Q: The target is an AP2 domain-containing protein from Micromonospora.

Target sequence: MMVEEHWWNGDTTPRGRRDVYIRTDGQGWEVRAQIGGASGRERVQQCPSRASAAILADAWRGTHPSWRELTR

Starting minibinder sequence: SQEEMEERLEEYIYVAKELVQHAAKEVPAKNIESTFRKDVKMMKSEAKNLIKSIKEELPDEEVAEELISRTLEALENFIKNFKKVVKEKLKKAQ

A model of the two together, with the target as the first chain:
């Protein structure tokens, strides 16, 4: 799967770091929310479309103001 | 915890609302039935996962039953509201 969106909560500490990814293989979509980076814990949900993935990812980020999109 | 499960239920309700609003504004009539079926499948899966977590993590049966009831109500409201959008879009496409 390829990463279409990558969001980071701006926290540089290992315990506070949160990341949310939207990934696709062209047919299916998924959202991954990470606590503690790539080696931490994950919550994963398969989604039927880019739109549903974007909505779910927004919900999993919550209302915290420091979230920023990483372009890579 | 009960607080964690309540937060997940609030997330679920938010996603349900946003999916219906998105469909109403952005999904073309030609795609609306497919979008509805797929989004309902996703939301049923999410409700099932939340109910499982509630049963596994909450020792108070009365609290667990209330949260399960609210989760099922949120799913039913989602389906009802999304069906209304589908009906409206198909009507306009004629």
């Amino acid at each position: 799967m390829m990463v279409e969106e990558h969001w980071w909560n701006g926290d540089t500490t290992p315990r506070g770091r949160r990341d949310v990814y939207i990934r696709t293989d062209g047919q299916g979509w998924e959202v991954r929310a990470q606590i503690g980076g790539a080696s931490g814990r994950e919550r994963v949900q398969q989604c039927p479309s880019r739109a549903s993935a974007a909505i779910l990812a927004d919900a999993w980020r919550g209302t915290h103001p420091s979230w920023r999109e990483l372009t890579r | 915890s009960q607080e964690e499960m309540e937060e997940r239920l609030e997330e679920y309700i938010y996603v349900a609302k946003e999916l219906v609003q998105h469909a109403a504004k952005e999904v073309p009539a030609k795609n609306i039935e497919s979008t509805f079926r797929k989004d309902v499948k996703m939301m049923k899966s999410e409700a099932k996962n939340l109910i499982k977590s509630i049963k596994e993590e909450l020792p108070d049966e009365e609290v667990a039953e209330e949260l399960i009831s609210r989760t099922l109500e949120a799913l039913e409201n989602f389906i009802k509201n999304f069906k209304k959008v589908v009906k409206e879009k198909l009507k306009k496409a004629q």

A: All structures and outcomes here are computed predictions, untested by experiment.

Q: Is predicted binding better after E11Q in the binder, or not?

A: Far better. On the binder's first helix, Glu11 forms a salt bridge with target Arg43. Gln11 hydrogen-bonds to that arginine instead and also rests against target Ala59 and Trp60. A neutral amide may suit these nonpolar neighbours better than a charge does. This mutant becomes the template, the design on which substitutions are made.

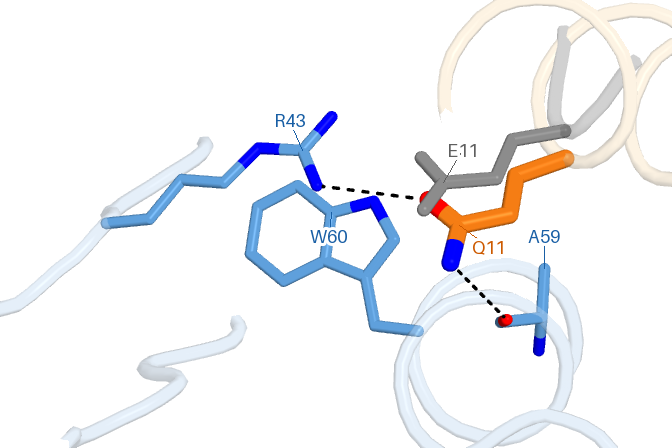
E11Q, with the old side chain in gray, the new one in orange, and target Arg43, Ala59 and Trp60 in blue. Dashes in these pictures mark polar contacts in a single prediction; the text follows the consensus of the predictions, so the two can differ.

Q: Does N49D strengthen or weaken the modelled complex?

A: It does neither. Asn49, on the binder's second helix, only grazes target Gln45, and the similarly sized aspartate does the same. The template keeps Asn49.

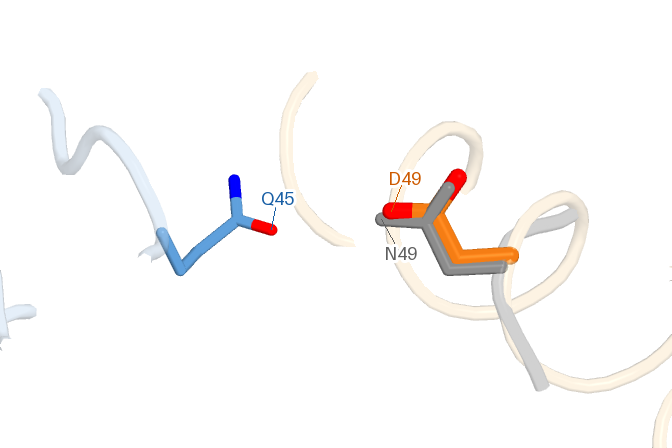
N49D beside target Gln45.

Q: Good or bad for predicted binding: Q11W?

A: Very bad. Binder Gln11 touches target Arg43, Ala59 and Trp60, whereas the tryptophan mutant has no reliable placement. The large ring may not fit there, so Gln11 stays.

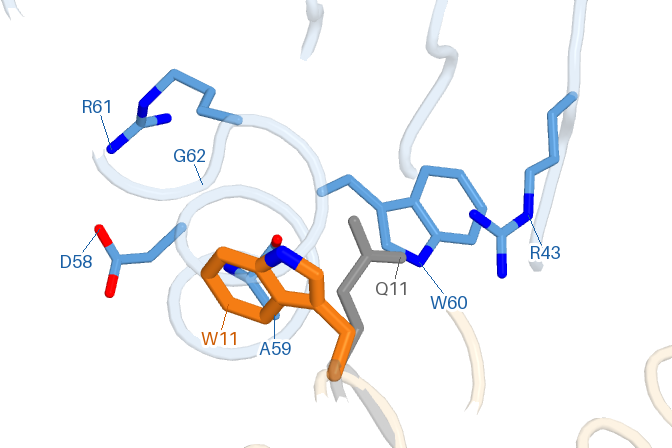
Q11W overlaid on the template's pose, near target Arg43, Ala59 and Trp60.

Q: Can you tell me whether V15I improves or worsens binding?

A: It is predicted to worsen it greatly. Val15, on the binder's first helix, sits against target Ile55 and Leu56. With isoleucine the docking becomes uncertain, which suggests that this hydrophobic contact lacks room for even one more carbon.

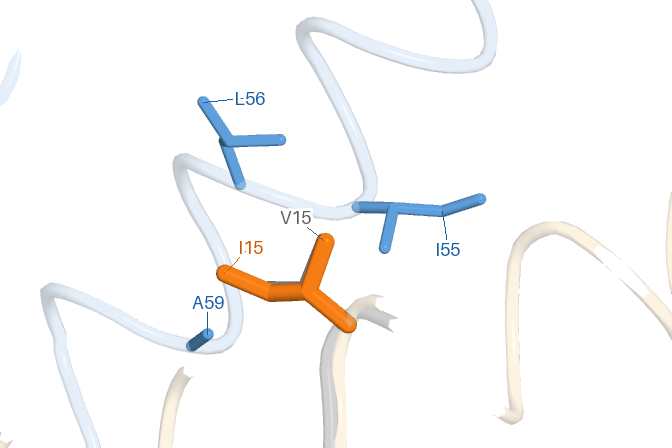
V15I with target Ile55, Leu56 and Ala59.

Q: Explain how K38R changes binding.

A: It sharply erodes predicted binding. Lys38, on the binder's second helix, lies against Pro48 in a target loop. Arginine keeps the charge but yields no dependable pose, so lysine's slimmer shape may be what matters.

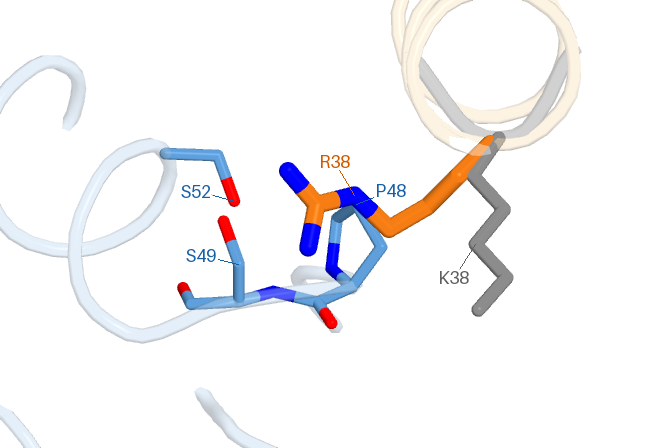
K38R overlaid on the template's pose, near target Pro48, Ser49 and Ser52.

Q: Is binding expected to be better after E46Y?

A: No, it is far worse. Glu46, on the binder's second helix, touches Gln45 on a target strand. Tyr46 instead meets Ile55 and Asp58 on the target helix, with the binder sitting differently. The original arrangement perhaps cannot hold the ring.

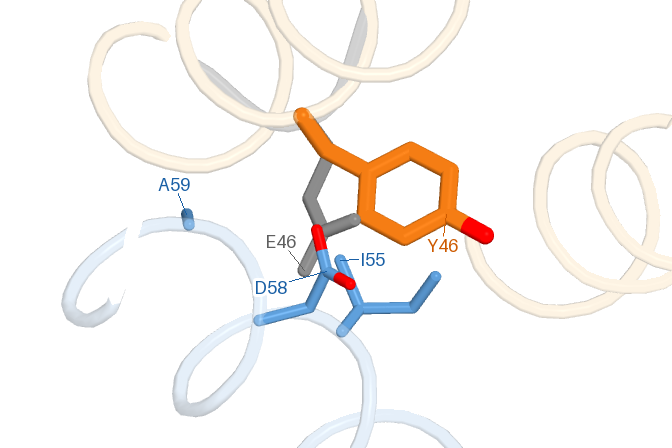
E46Y with target Ile55, Asp58 and Ala59, the template overlaid on the mutant's pose.

Q: Does L19D strengthen or weaken the complex?

A: It weakens the predicted complex severely. Leu19, on the binder's first helix, covers target Ser52 and Ile55, while the aspartate mutant finds no clear binding position. Burying a charge against isoleucine is probably costly.

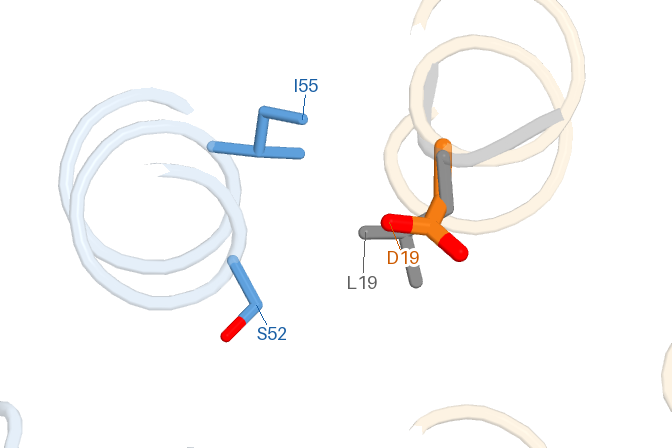
L19D overlaid on the template's pose, near target Ser52 and Ile55.

Q: Is M42T good or bad for binding?

A: Very bad, by prediction. Met42, on the binder's second helix, stretches across target Gln45, Cys47, Pro48 and Ser52. Threonine leaves the pose unresolved, plausibly because its short, branched side chain cannot span that surface.

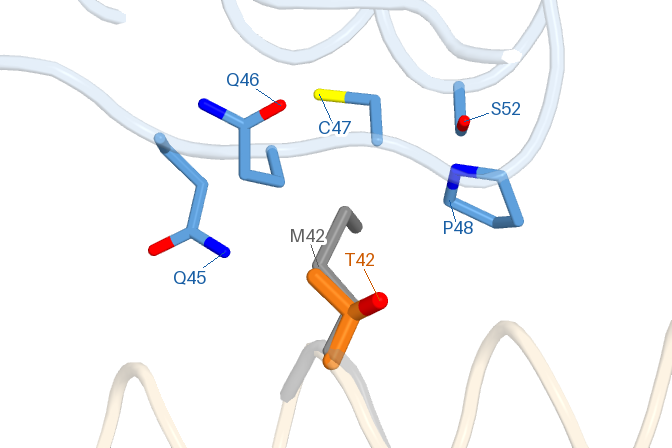
M42T overlaid on the template's pose, near target Gln45, Cys47, Pro48 and Ser52.

Q: Does M42H, at the same position, improve or worsen binding?

A: It worsens computed binding greatly, and no trustworthy pose replaces methionine's contacts. Histidine is larger than threonine, but polar and rigid at its ring. Together, the two mutants suggest a need for a long, flexible, nonpolar side chain.

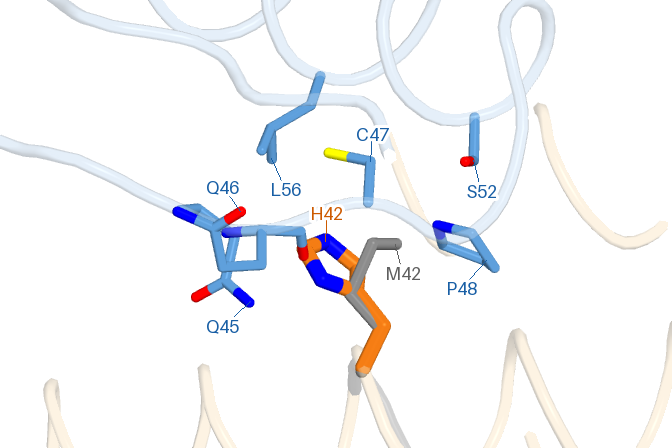
M42H overlaid on the template's pose, near target Gln45, Cys47, Pro48 and Ser52.

Q: Briefly, how does R8E change binding?

A: It erodes predicted binding. Arg8, on the binder's first helix, leans on target Arg43 despite their like charges. Glutamate offers an opposite charge, yet hardly reaches that residue. The lost packing may outweigh any relief from repulsion.

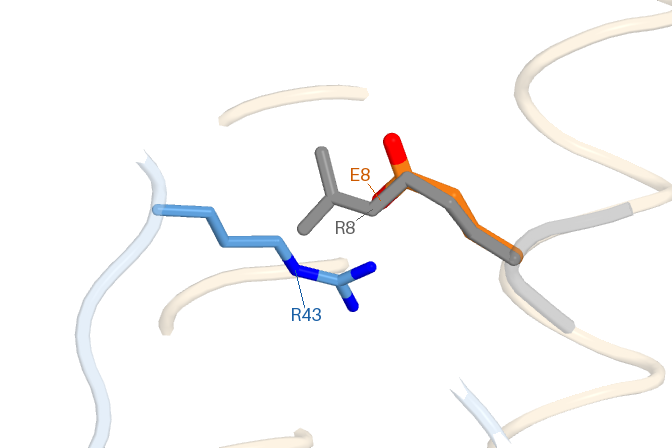
R8E beside target Arg43.

Q: Is predicted binding better after V15R, or not?

A: It is much worse. Binder Val15 nestles against target Ile55 and Leu56, and the arginine mutant cannot be placed with confidence. As with isoleucine, crowding is a likely cause, here compounded by a charge on a hydrophobic patch.

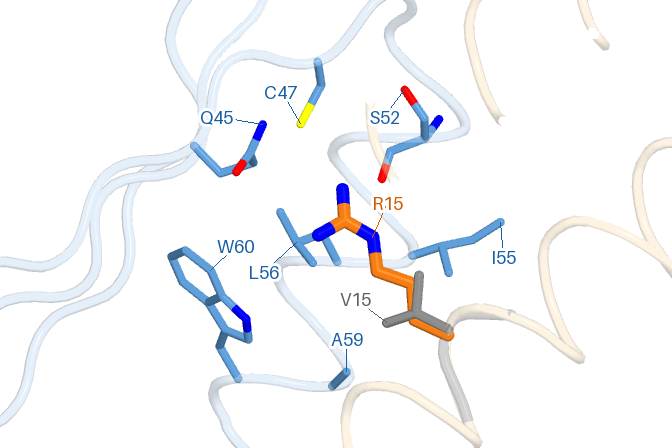
V15R overlaid on the template's pose, near target Ser52, Ile55, Leu56 and Ala59.

Q: Does N49Q strengthen or weaken the modelled complex?

A: It weakens it greatly, leaving the binder's position uncertain. Binder Asn49 only brushes target Gln45, so the contacts do not explain this. Since aspartate is tolerated, glutamine's extra length could be involved.

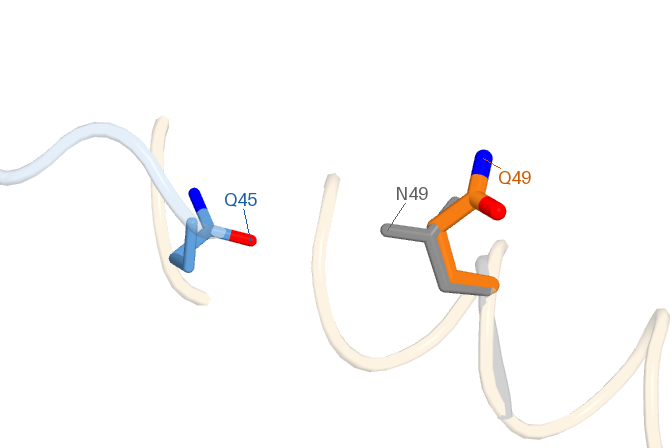
N49Q overlaid on the template's pose, near target Gln45.

Q: Good or bad for binding: R8L?

A: Very bad in the prediction. Binder Arg8 lies against target Arg43, whereas Leu8 meets target Pro48. Both substitutions at this position give up packing against Arg43, which hints that arginine's reach is useful.

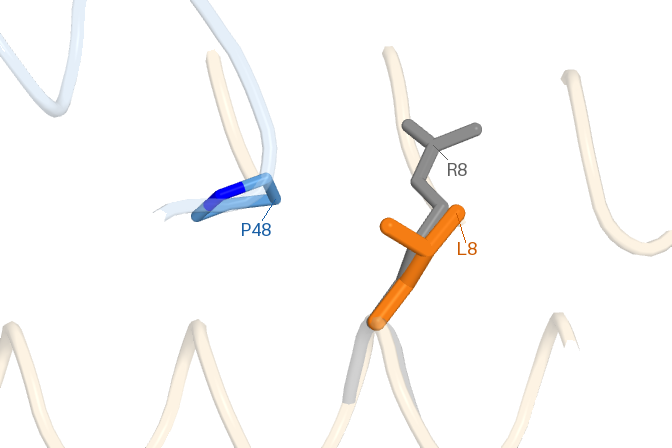
R8L with target Pro48, the template overlaid on the mutant's pose.

Q: Can you tell me whether E18K improves or worsens binding?

A: It improves predicted binding. At this position on the binder's first helix, glutamate and lysine both rest on target Ile55, so the contacts alone give no reason. A positive charge may be more welcome near target Asp58, though no salt bridge appears. The template now carries E11Q and E18K.

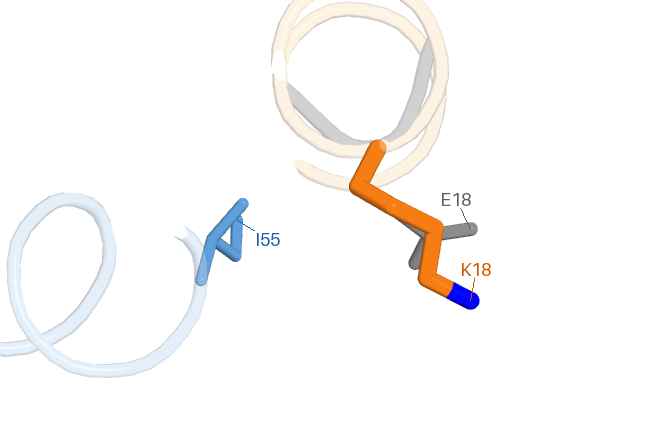
E18K beside target Ile55.

Q: What does K18L do to binding?

A: It erodes modelled binding badly. Binder Lys18 touches target Ile55, and although leucine might seem a natural partner for isoleucine, no convincing pose emerges. The position may prefer an unbranched stem with a charged tip, which lysine and glutamate share. Lys18 stays.

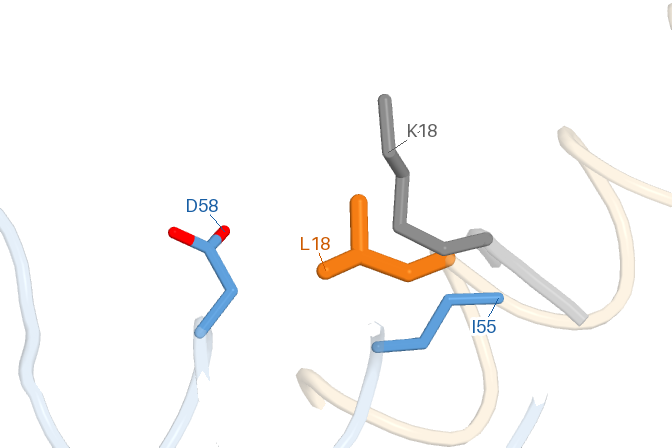
K18L with target Ile55 and Asp58.

Q: Is binding better after L19Y, or not?

A: It is predicted to be far worse. Binder Tyr19 keeps leucine's contacts with target Ser52 and Ile55 and adds a hydrogen bond to the Ser52 backbone. Elsewhere, though, binder Gln11 parts from target Ala59, binder Val15 parts from target Ile55, and binder Tyr14 loses its hydrogen bond to target Asp58. The bulky ring seems to gain a local bond at the expense of the first helix's overall fit.

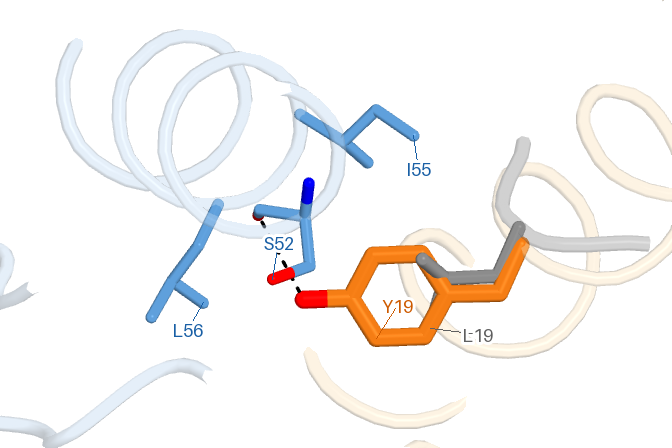
L19Y with target Ser52, Ile55 and Leu56.

Q: Does E46L strengthen or weaken the complex?

A: It strengthens the predicted complex. In the current template, binder Glu46 touches target Gln45 and forms a salt bridge with target Arg43. Leucine gives up the bridge, keeps the Gln45 contact and reaches target Leu56. Binder Ser45 also gains a hydrogen bond to target Gln45, while binder Gln11 loses its bond to target Arg43 and binder Leu19 leaves target Ile55. The new hydrophobic contact and hydrogen bond apparently outweigh those losses, and E46L joins the template.

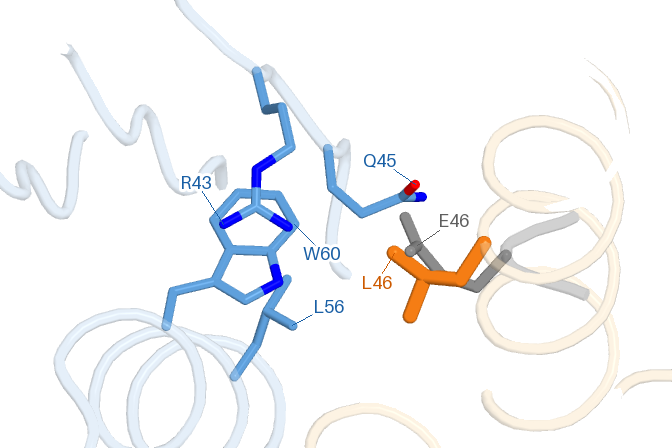
E46L with target Arg43, Gln45, Leu56 and Trp60.

Q: Is K55R good or bad for predicted binding?

A: Neither. At this position on the binder's second helix, neither lysine nor arginine makes lasting contact with the target, which probably explains the indifference. The template keeps Lys55.

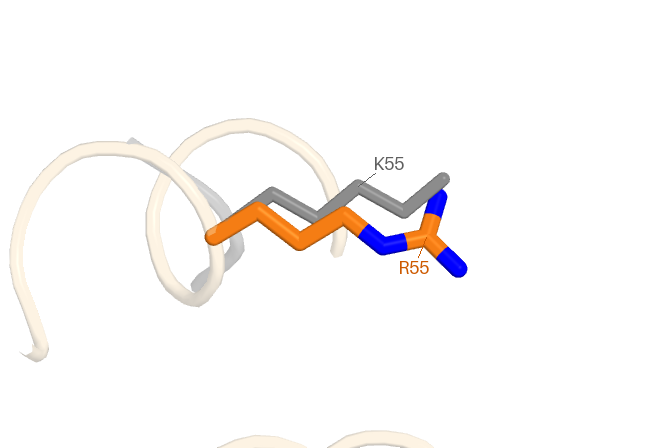
K55R on the binder, with no target residue close enough to be drawn.

Q: Which design comes out best overall?

A: The one carrying E11Q, E18K and E46L. Its predicted binding is far better than that of the starting design, and its interface is modelled with confidence.

Its sequence: SQEEMEERLEQYIYVAKKLVQHAAKEVPAKNIESTFRKDVKMMKSLAKNLIKSIKEELPDEEVAEELISRTLEALENFIKNFKKVVKEKLKKAQ

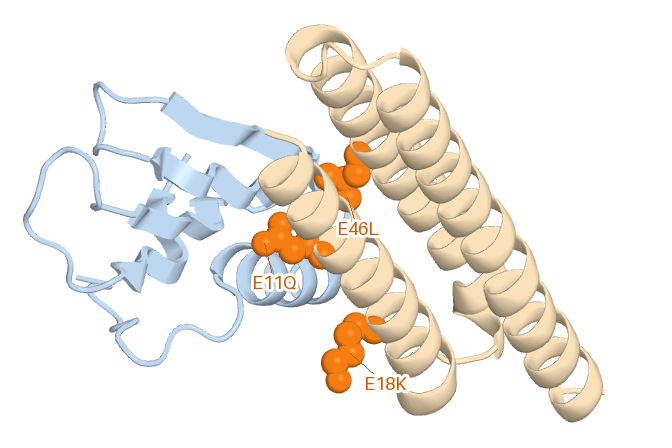
The whole final complex, with the target in pale blue, the binder in pale orange and the side chains changed by E11Q, E18K and E46L as orange spheres.

Q: What does this target want from a binder?

A: The predictions favor two helices fitted closely to the target's helix and the neighbouring strand and loop. On the binder's first helix, they favor a neutral amide at position 11, where Gln11 ends up touching target Ala59 and Trp60 and hydrogen-bonding to the Ala59 backbone. They also favor small, nonpolar Val15 against target Ile55 and Leu56, medium-sized Leu19 against target Ser52, and the long, positive Arg8 and Lys18 against target Arg43 and Ile55, respectively. Binder Tyr14 bonds to target Asp58 and binder His22 touches target Ala51, but no mutant tests either.

On the binder's second helix, the preference is for slender Lys38 against target Pro48, flexible Met42 across target Gln45, Cys47, Pro48 and Ser52, and aliphatic Leu46 against target Gln45 and Leu56. Binder Ser45 adds a hydrogen bond to target Gln45.

In the binder, the predictions argue against large rings at positions 11, 19 and 46, side chains larger than valine at 15, an acid at 19, and shorter, polar residues at 42. They also disfavor leucine at 8 or 18 and glutamate at 8. Even the conservative V15I, K38R and N49Q fare badly, so exact size and shape appear to matter here as much as charge or hydrophobicity.